The target was a (2Fe-2S) ferredoxin domain-containing protein from Bradymonadales.

Target sequence: MKPVDTSFCLAHLLVCVNERHGSSLPSCANKDAEAIYQRLRDWIEAHGMLSRIWLTRTGCLGWCHVQGTTVAIYPQNIWYRALTLEDCDRLIAEHLEPLLR

Starting minibinder sequence: GNYLYRMEKYFDKIKKYLKKGKLKKAVKVADELMEDLEKEDPKLFAMVVKDLKGSGDEELIKKAKKDPEAAKMLAGMIEHLIFHQ

Backbone model:
């Protein structure tokens, strides 16, 4: 295995896009999860921050909710469940805009 | 495409030259990498250039030609951008 240097990363956003087909259990895919991912990706790319603010689609992060998706931010260890598309502007303003150089 | 295998080899060479203190050779390999990327994937190339110019990383680019630690960081950032799309 080969180590990587991750010191240039200011934040790594993990966005649950998990789908559960044929199940009544809550899943992140029913809450516009992909649109949320793309909204965050578009903002990060537009500000030239893709190398500094990492964004990853994930499976279940363990906090699934009927009203929205799960987003985690590392290394800050900030977690949101029930995050909606409407919440993205607030997440950006509170956690991403302060990272701009 | 198979150009990603060549990209991996470029980064291996850059890291090797930086470890040996051969900054000028590392920069030359980085220039070759960027030329190859521009030919093989011009859309990805444009995104990498835009990202490096955004957020004030231009100072890091200038410093990388004189400072091996800055060059190491810049190479890591480019590698991340190329392989994590």

All structures and binding outcomes described here came from computation rather than experiment.

The first variant made the swaps M73L and G76M in helix 5 of the starting design, which had no reliable pose on the target. With these swaps, the parent (the best design so far) was predicted to be roughly matched as a binder. L73 lay against target F8 and M76 against target D5, but these contacts brought no evident advantage, and the parent was kept.

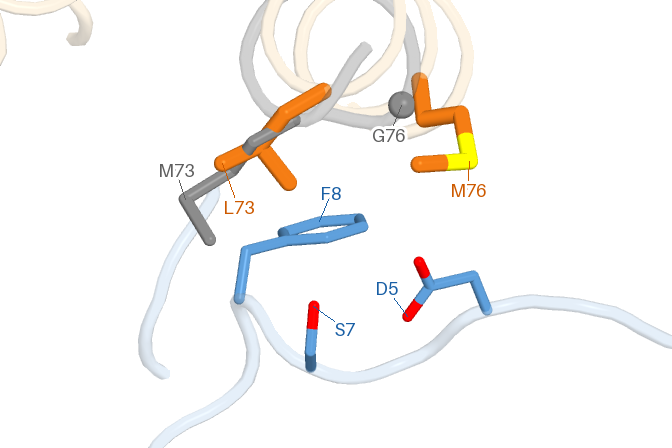
Swaps M73L and G76M near target D5, S7 and F8, with old side chains in gray, new ones in orange and target residues in blue. The close-ups each come from a single predicted structure, whose polar contacts are dashed; some don't hold up in repeat predictions, and the text doesn't count them.

The next variant paired D51L in helix 3 with H80N in helix 5, where the old residues had no assignable contacts. Under these swaps, the predicted interface became weaker. The variant also lacked a dependable pose, so contacts could not explain the loss.

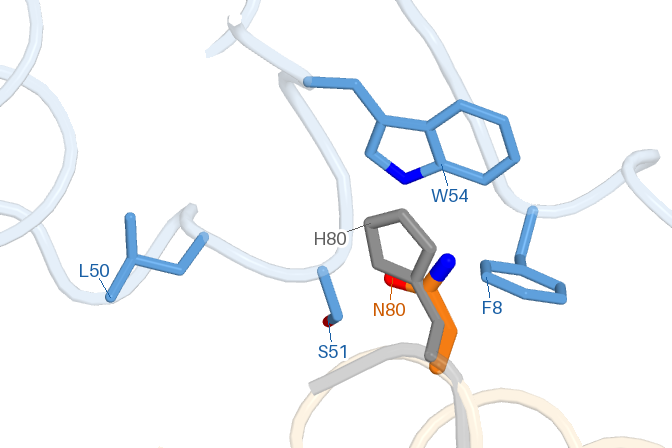
Swap H80N near target F8, L50, S51 and W54.

D57N in helix 4 was combined with L81F in helix 5, again at positions without defined partners. The pair's effect was to lower predicted affinity. No trustworthy pose emerged, leaving the cause unclear.

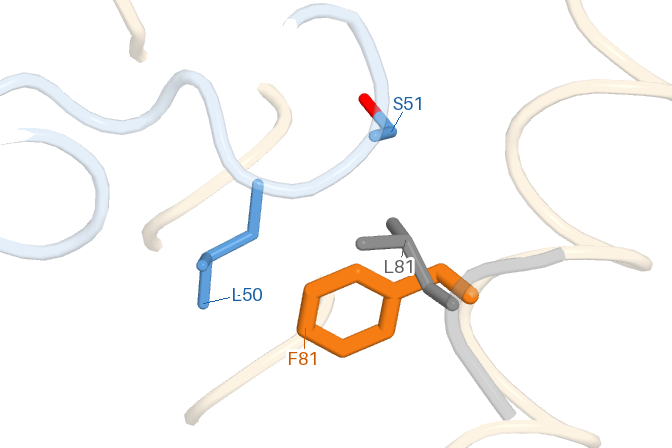
Swap L81F near target L50 and S51.

D57N was then made alone in the same parent. There was reason to expect binding to be neither stronger nor weaker. N57 formed a hydrogen bond to target R52, but the swap was not retained. Its neutrality suggested that the previous loss involved the bulky L81F.

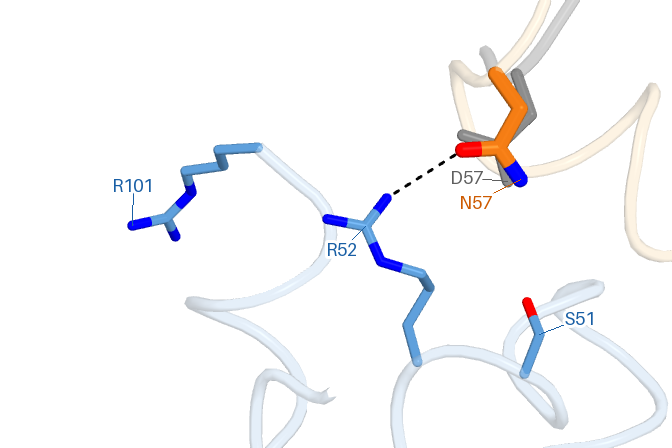
Swap D57N near target S51, R52 and R101.

M47L in helix 3 and L81V in helix 5 replaced residues that likewise had no established contacts. With both in place, the binder was predicted to bind the target better, and this variant became the parent. Binder L47 rested against target E45, and V81 against target L50 and S51. The smaller valine may have let helix 5 settle against this target loop, although neither swap was tested alone.

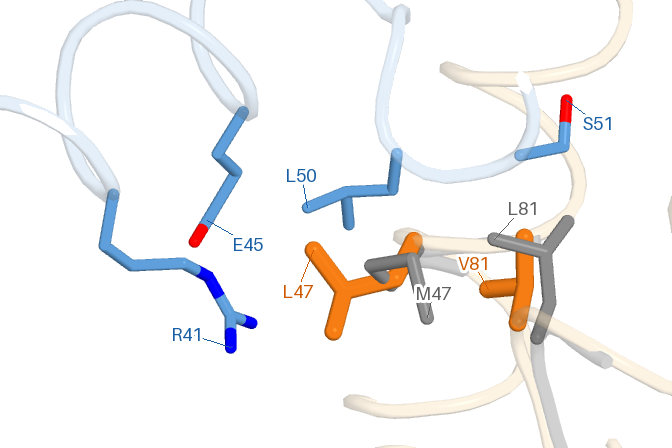
Swaps L81V and M47L near target R41, E45, L50 and S51.

The following variant carried D51N and, in a binder loop, G54S. Binder D51 had touched target G48, L50 and S51, with hydrogen bonds to the backbone of M49, L50 and S51 and to the S51 side chain. Binder G54 had only grazed target H47, G48 and M49. For the modelled complex, the change was affinity-reducing. N51 lost the bond to the target S51 backbone and the packing against L50 and S51, while binder L47 gained contact with target L50. Asparagine probably accepted hydrogen bonds from this loop less well than aspartate, though S54, which brushed target H47 and G48, may have contributed.

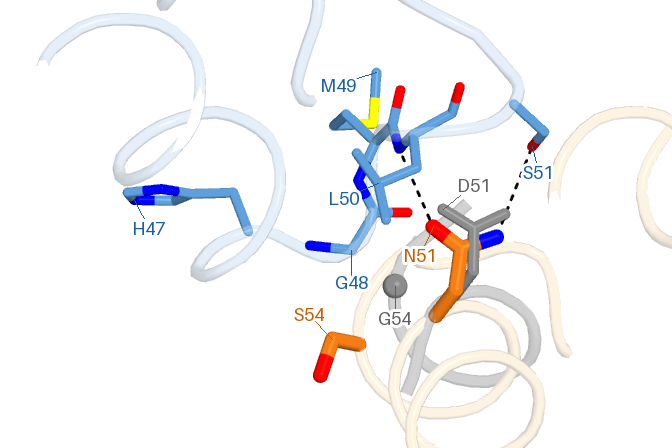
Swaps D51N and G54S near target H47, G48, M49, L50 and S51.

G56K in helix 4 was introduced with H80Y. Binder G56 had no consistent partner, whereas H80 had contacted target F8 and W54 and hydrogen-bonded to W54. With these swaps made, the parent was predicted to be outperformed, and both were carried forward. K56 reached target R101. Y80 gave up the hydrogen bond but spread across target F8, L50, S51 and W54, while binder D51 lost its bond to the target M49 backbone. Broader coverage by the larger ring may have outweighed these losses, but its share could not be separated from that of K56.

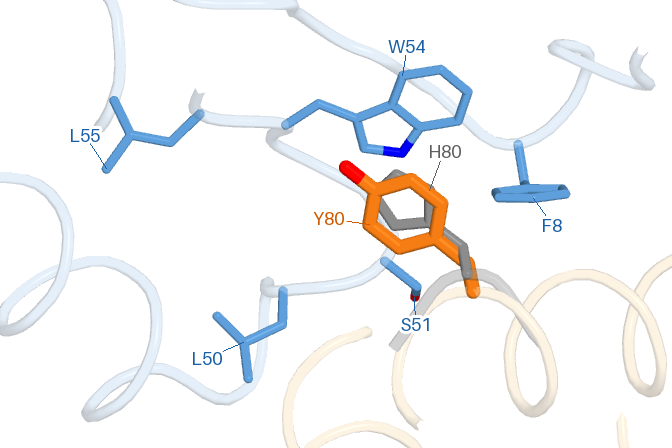
Swap H80Y near target F8, L50, S51, W54 and L55.

D51R alone replaced the aspartate that bonded to the backbone of target L50 and S51 and to the S51 side chain. Under this swap, the computed interface became far weaker. The binder no longer had a reliable pose. A long, positive hydrogen-bond donor was presumably unsuited to a site that had held a compact acceptor.

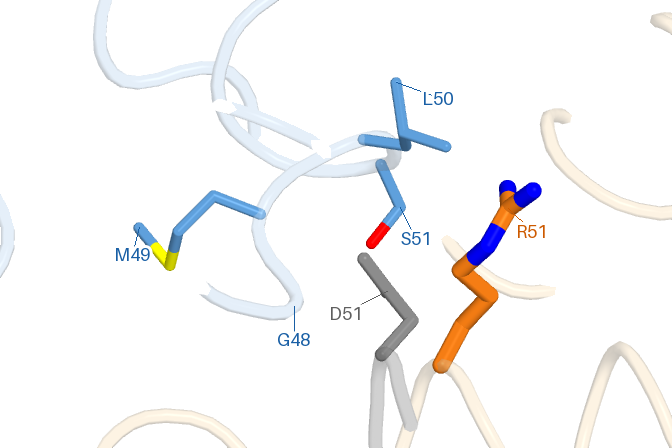
Swap D51R near target G48, M49, L50 and S51.

K50Y in helix 3 was paired with Y80L. Binder K50 had lain against target G48, and Y80 against target F8, L50, S51 and W54. Together, the swaps lowered predicted affinity. Y50 touched target A46 and G48 and bonded to the A46 backbone, and binder D51 regained its bond to target M49 and its packing against L50. L80, however, reached only target F8 and W54, and this reduced coverage may have outweighed the gains.

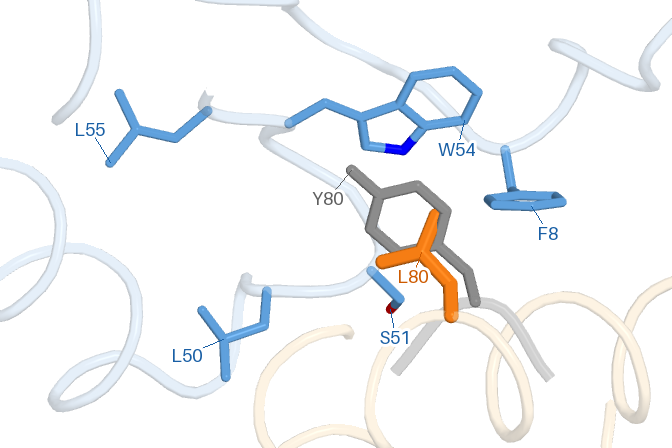
Swap Y80L near target F8, L50, S51, W54 and L55.

S55P changed a helix 4 serine that made no lasting contact with the target. There was reason to expect stronger binding, and the variant became the parent. P55 nestled against target M49 and L100. Binder D51 recovered its bond to the target M49 backbone and its packing against L50, and K56 gained contact with target L10. Proline likely supplied a compact nonpolar surface and may also have steadied the start of the helix.

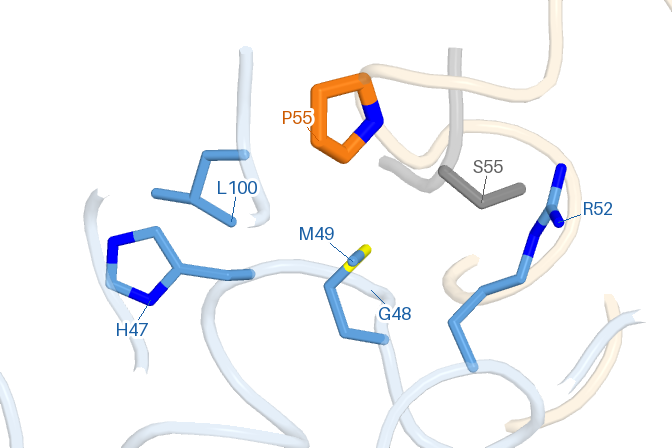
Swap S55P near target H47, G48, M49, R52 and L100.

D51N was next combined with V81I. Binder D51 had bonded to the backbone of target M49, L50 and S51 and to the S51 side chain, while V81 had contacted target L50 and S51. With both swaps in place, the binder was predicted to bind far worse. I81 kept the valine's partners, but N51 no longer hydrogen-bonded to target S51. Contacts from binder K56 to target L10 and from binder M73 to target S7 also disappeared. The pattern again implicated asparagine, although extra bulk at position 81 could have added to the loss.

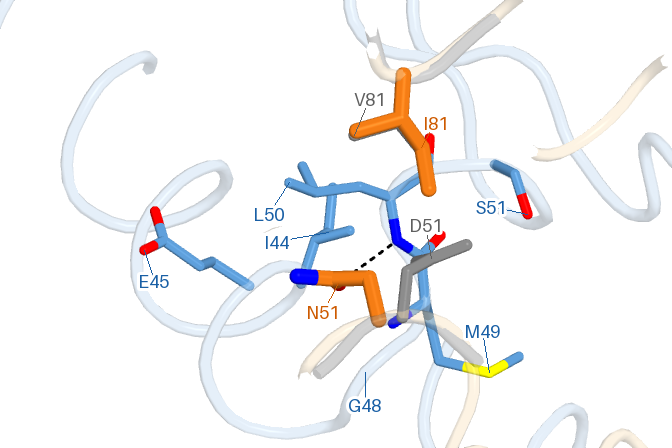
Swaps D51N and V81I near target I44, E45, G48, M49, L50 and S51.

L47K and I61K were made together. Binder L47 had rested against target E45, while I61 in helix 4 had no regular target contact. For the modelled complex, this was a strongly affinity-reducing change. K47 still touched target E45 but lay near the like-charged target R41, and K61 found no partner. Binder Q85 lost its hydrogen bond to R41, V81 its contact with target S51, and M73 its contact with target S7. Charge repulsion was a plausible cause, though I61K might also have disturbed the binder's fold.

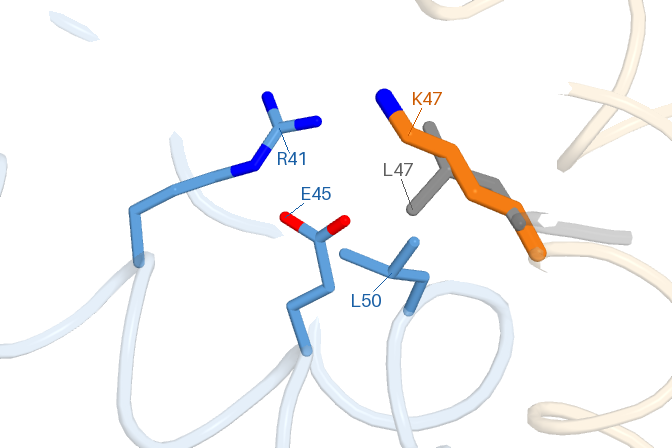
Swap L47K near target R41, E45 and L50.

Y80L was then made alone, replacing the ring that covered target F8, L50, S51 and W54. With this swap, the parent was predicted to remain the better binder. Leucine again reached only F8 and W54, and binder M73 lost contact with target S7. This supported the inference that position 80 benefited from a side chain broad enough to span to target L50 and S51.

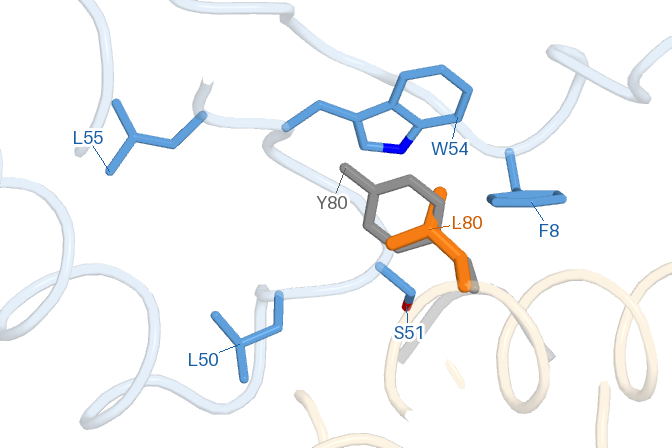
Swap Y80L beside target F8, L50, S51, W54 and L55.

D57N was paired with M77P in helix 5. Binder D57 had formed a salt bridge with target R52, and M77 had touched target F8, S51 and R52. Under these swaps, the predicted interface became stronger, and the variant became the parent. N57 hydrogen-bonded to R52, and P77 touched only F8. Binder K50 gained packing and a salt bridge with target E45, binder D51 shifted its packing from target L50 to S51, and M73 left target S7 and F8. The gain may have reflected a reseating of the binder. D57N had been neutral in a different parent, so neither swap could be credited alone.

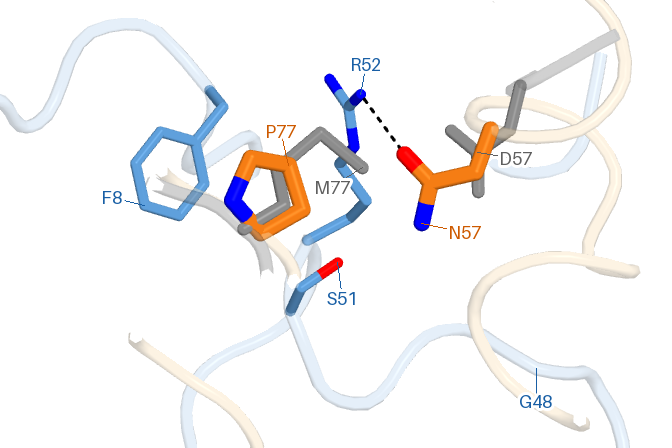
Swaps M77P and D57N near target F8, G48, S51 and R52.

K50D and Y80F changed the lysine paired with target E45 and the tyrosine covering target F8, L50, S51 and W54. Their effect was to lower predicted affinity sharply. F80 kept the tyrosine's partners, whereas D50 lost the salt bridge and only skimmed target G48. Charge reversal near E45 was the likelier cause, although a role for the missing tyrosine hydroxyl was not excluded.

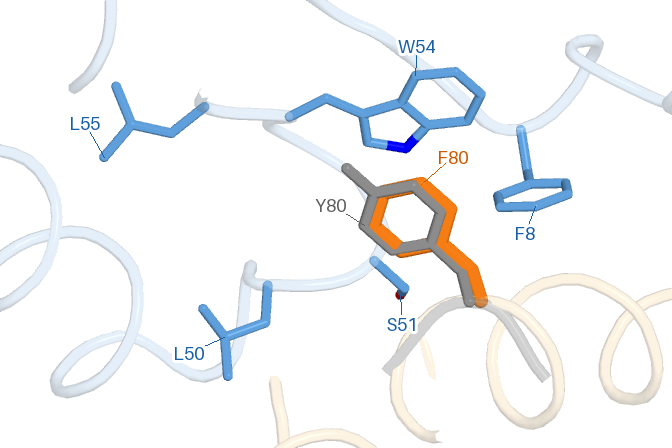
Swap Y80F near target F8, L50, S51, W54 and L55.

P55L and P77A replaced the prolines that contacted target M49 and L100, and target F8, respectively. There was reason to expect weaker binding, and the parent was kept. Binder L55 only grazed target L100, and A77 scarcely reached target F8 and S51. Binder D51 shifted its packing from target S51 to G48 and L50, and M73 returned to target F8. Neither replacement appeared to reproduce the close fit of proline, but their effects were not separated.

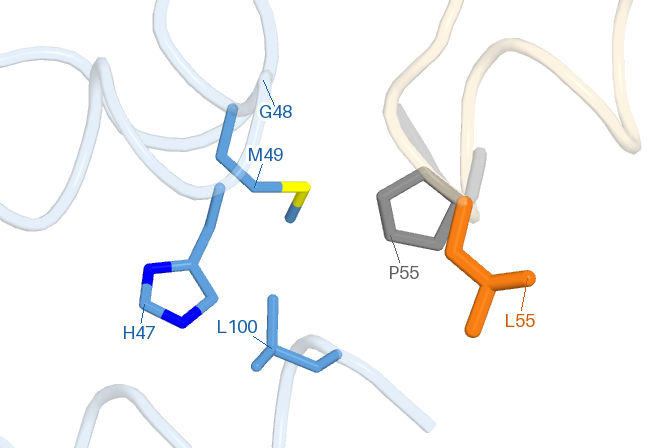
Swap P55L near target H47, G48, M49 and L100.

The best design overall carried M47L, S55P, G56K, D57N, M77P, H80Y and L81V. It had a confidently modelled interface and was predicted to bind far better than the starting design.

Final sequence: GNYLYRMEKYFDKIKKYLKKGKLKKAVKVADELMEDLEKEDPKLFALVVKDLKGPKNEELIKKAKKDPEAAKMLAGPIEYVIFHQ

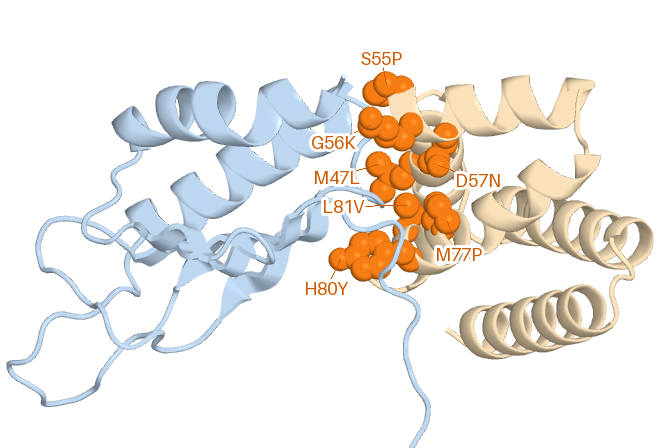
The final complex, with the target in pale blue, the binder in pale orange and side chains that differ from the start as orange spheres.

The predictions favored a binder built around the target loop from M49 to R52. Aspartate at binder position 51 hydrogen-bonded to this loop's backbone and to target S51. A broad aromatic residue, Y80, spanned target F8, L50, S51 and W54, with the small nonpolar V81 alongside. Compact prolines suited position 55, against target M49 and L100, and position 77, against target F8. Around this center, binder L47 and the positive K50 engaged target E45, while N57 and Q85 hydrogen-bonded to target R52 and R41, respectively. The long K56 side chain lay along target L10, M49 and R52 and bonded to the R101 backbone.

Single swaps gave the clearest support to binder D51, P55 and Y80, and the predictions disfavored arginine at 51 and leucine at 80. Paired swaps suggested, less certainly, avoiding asparagine or leucine at 51, a positive charge at 47 near target R41, a negative charge at 50 near target E45, larger side chains at 81, and replacement of the prolines.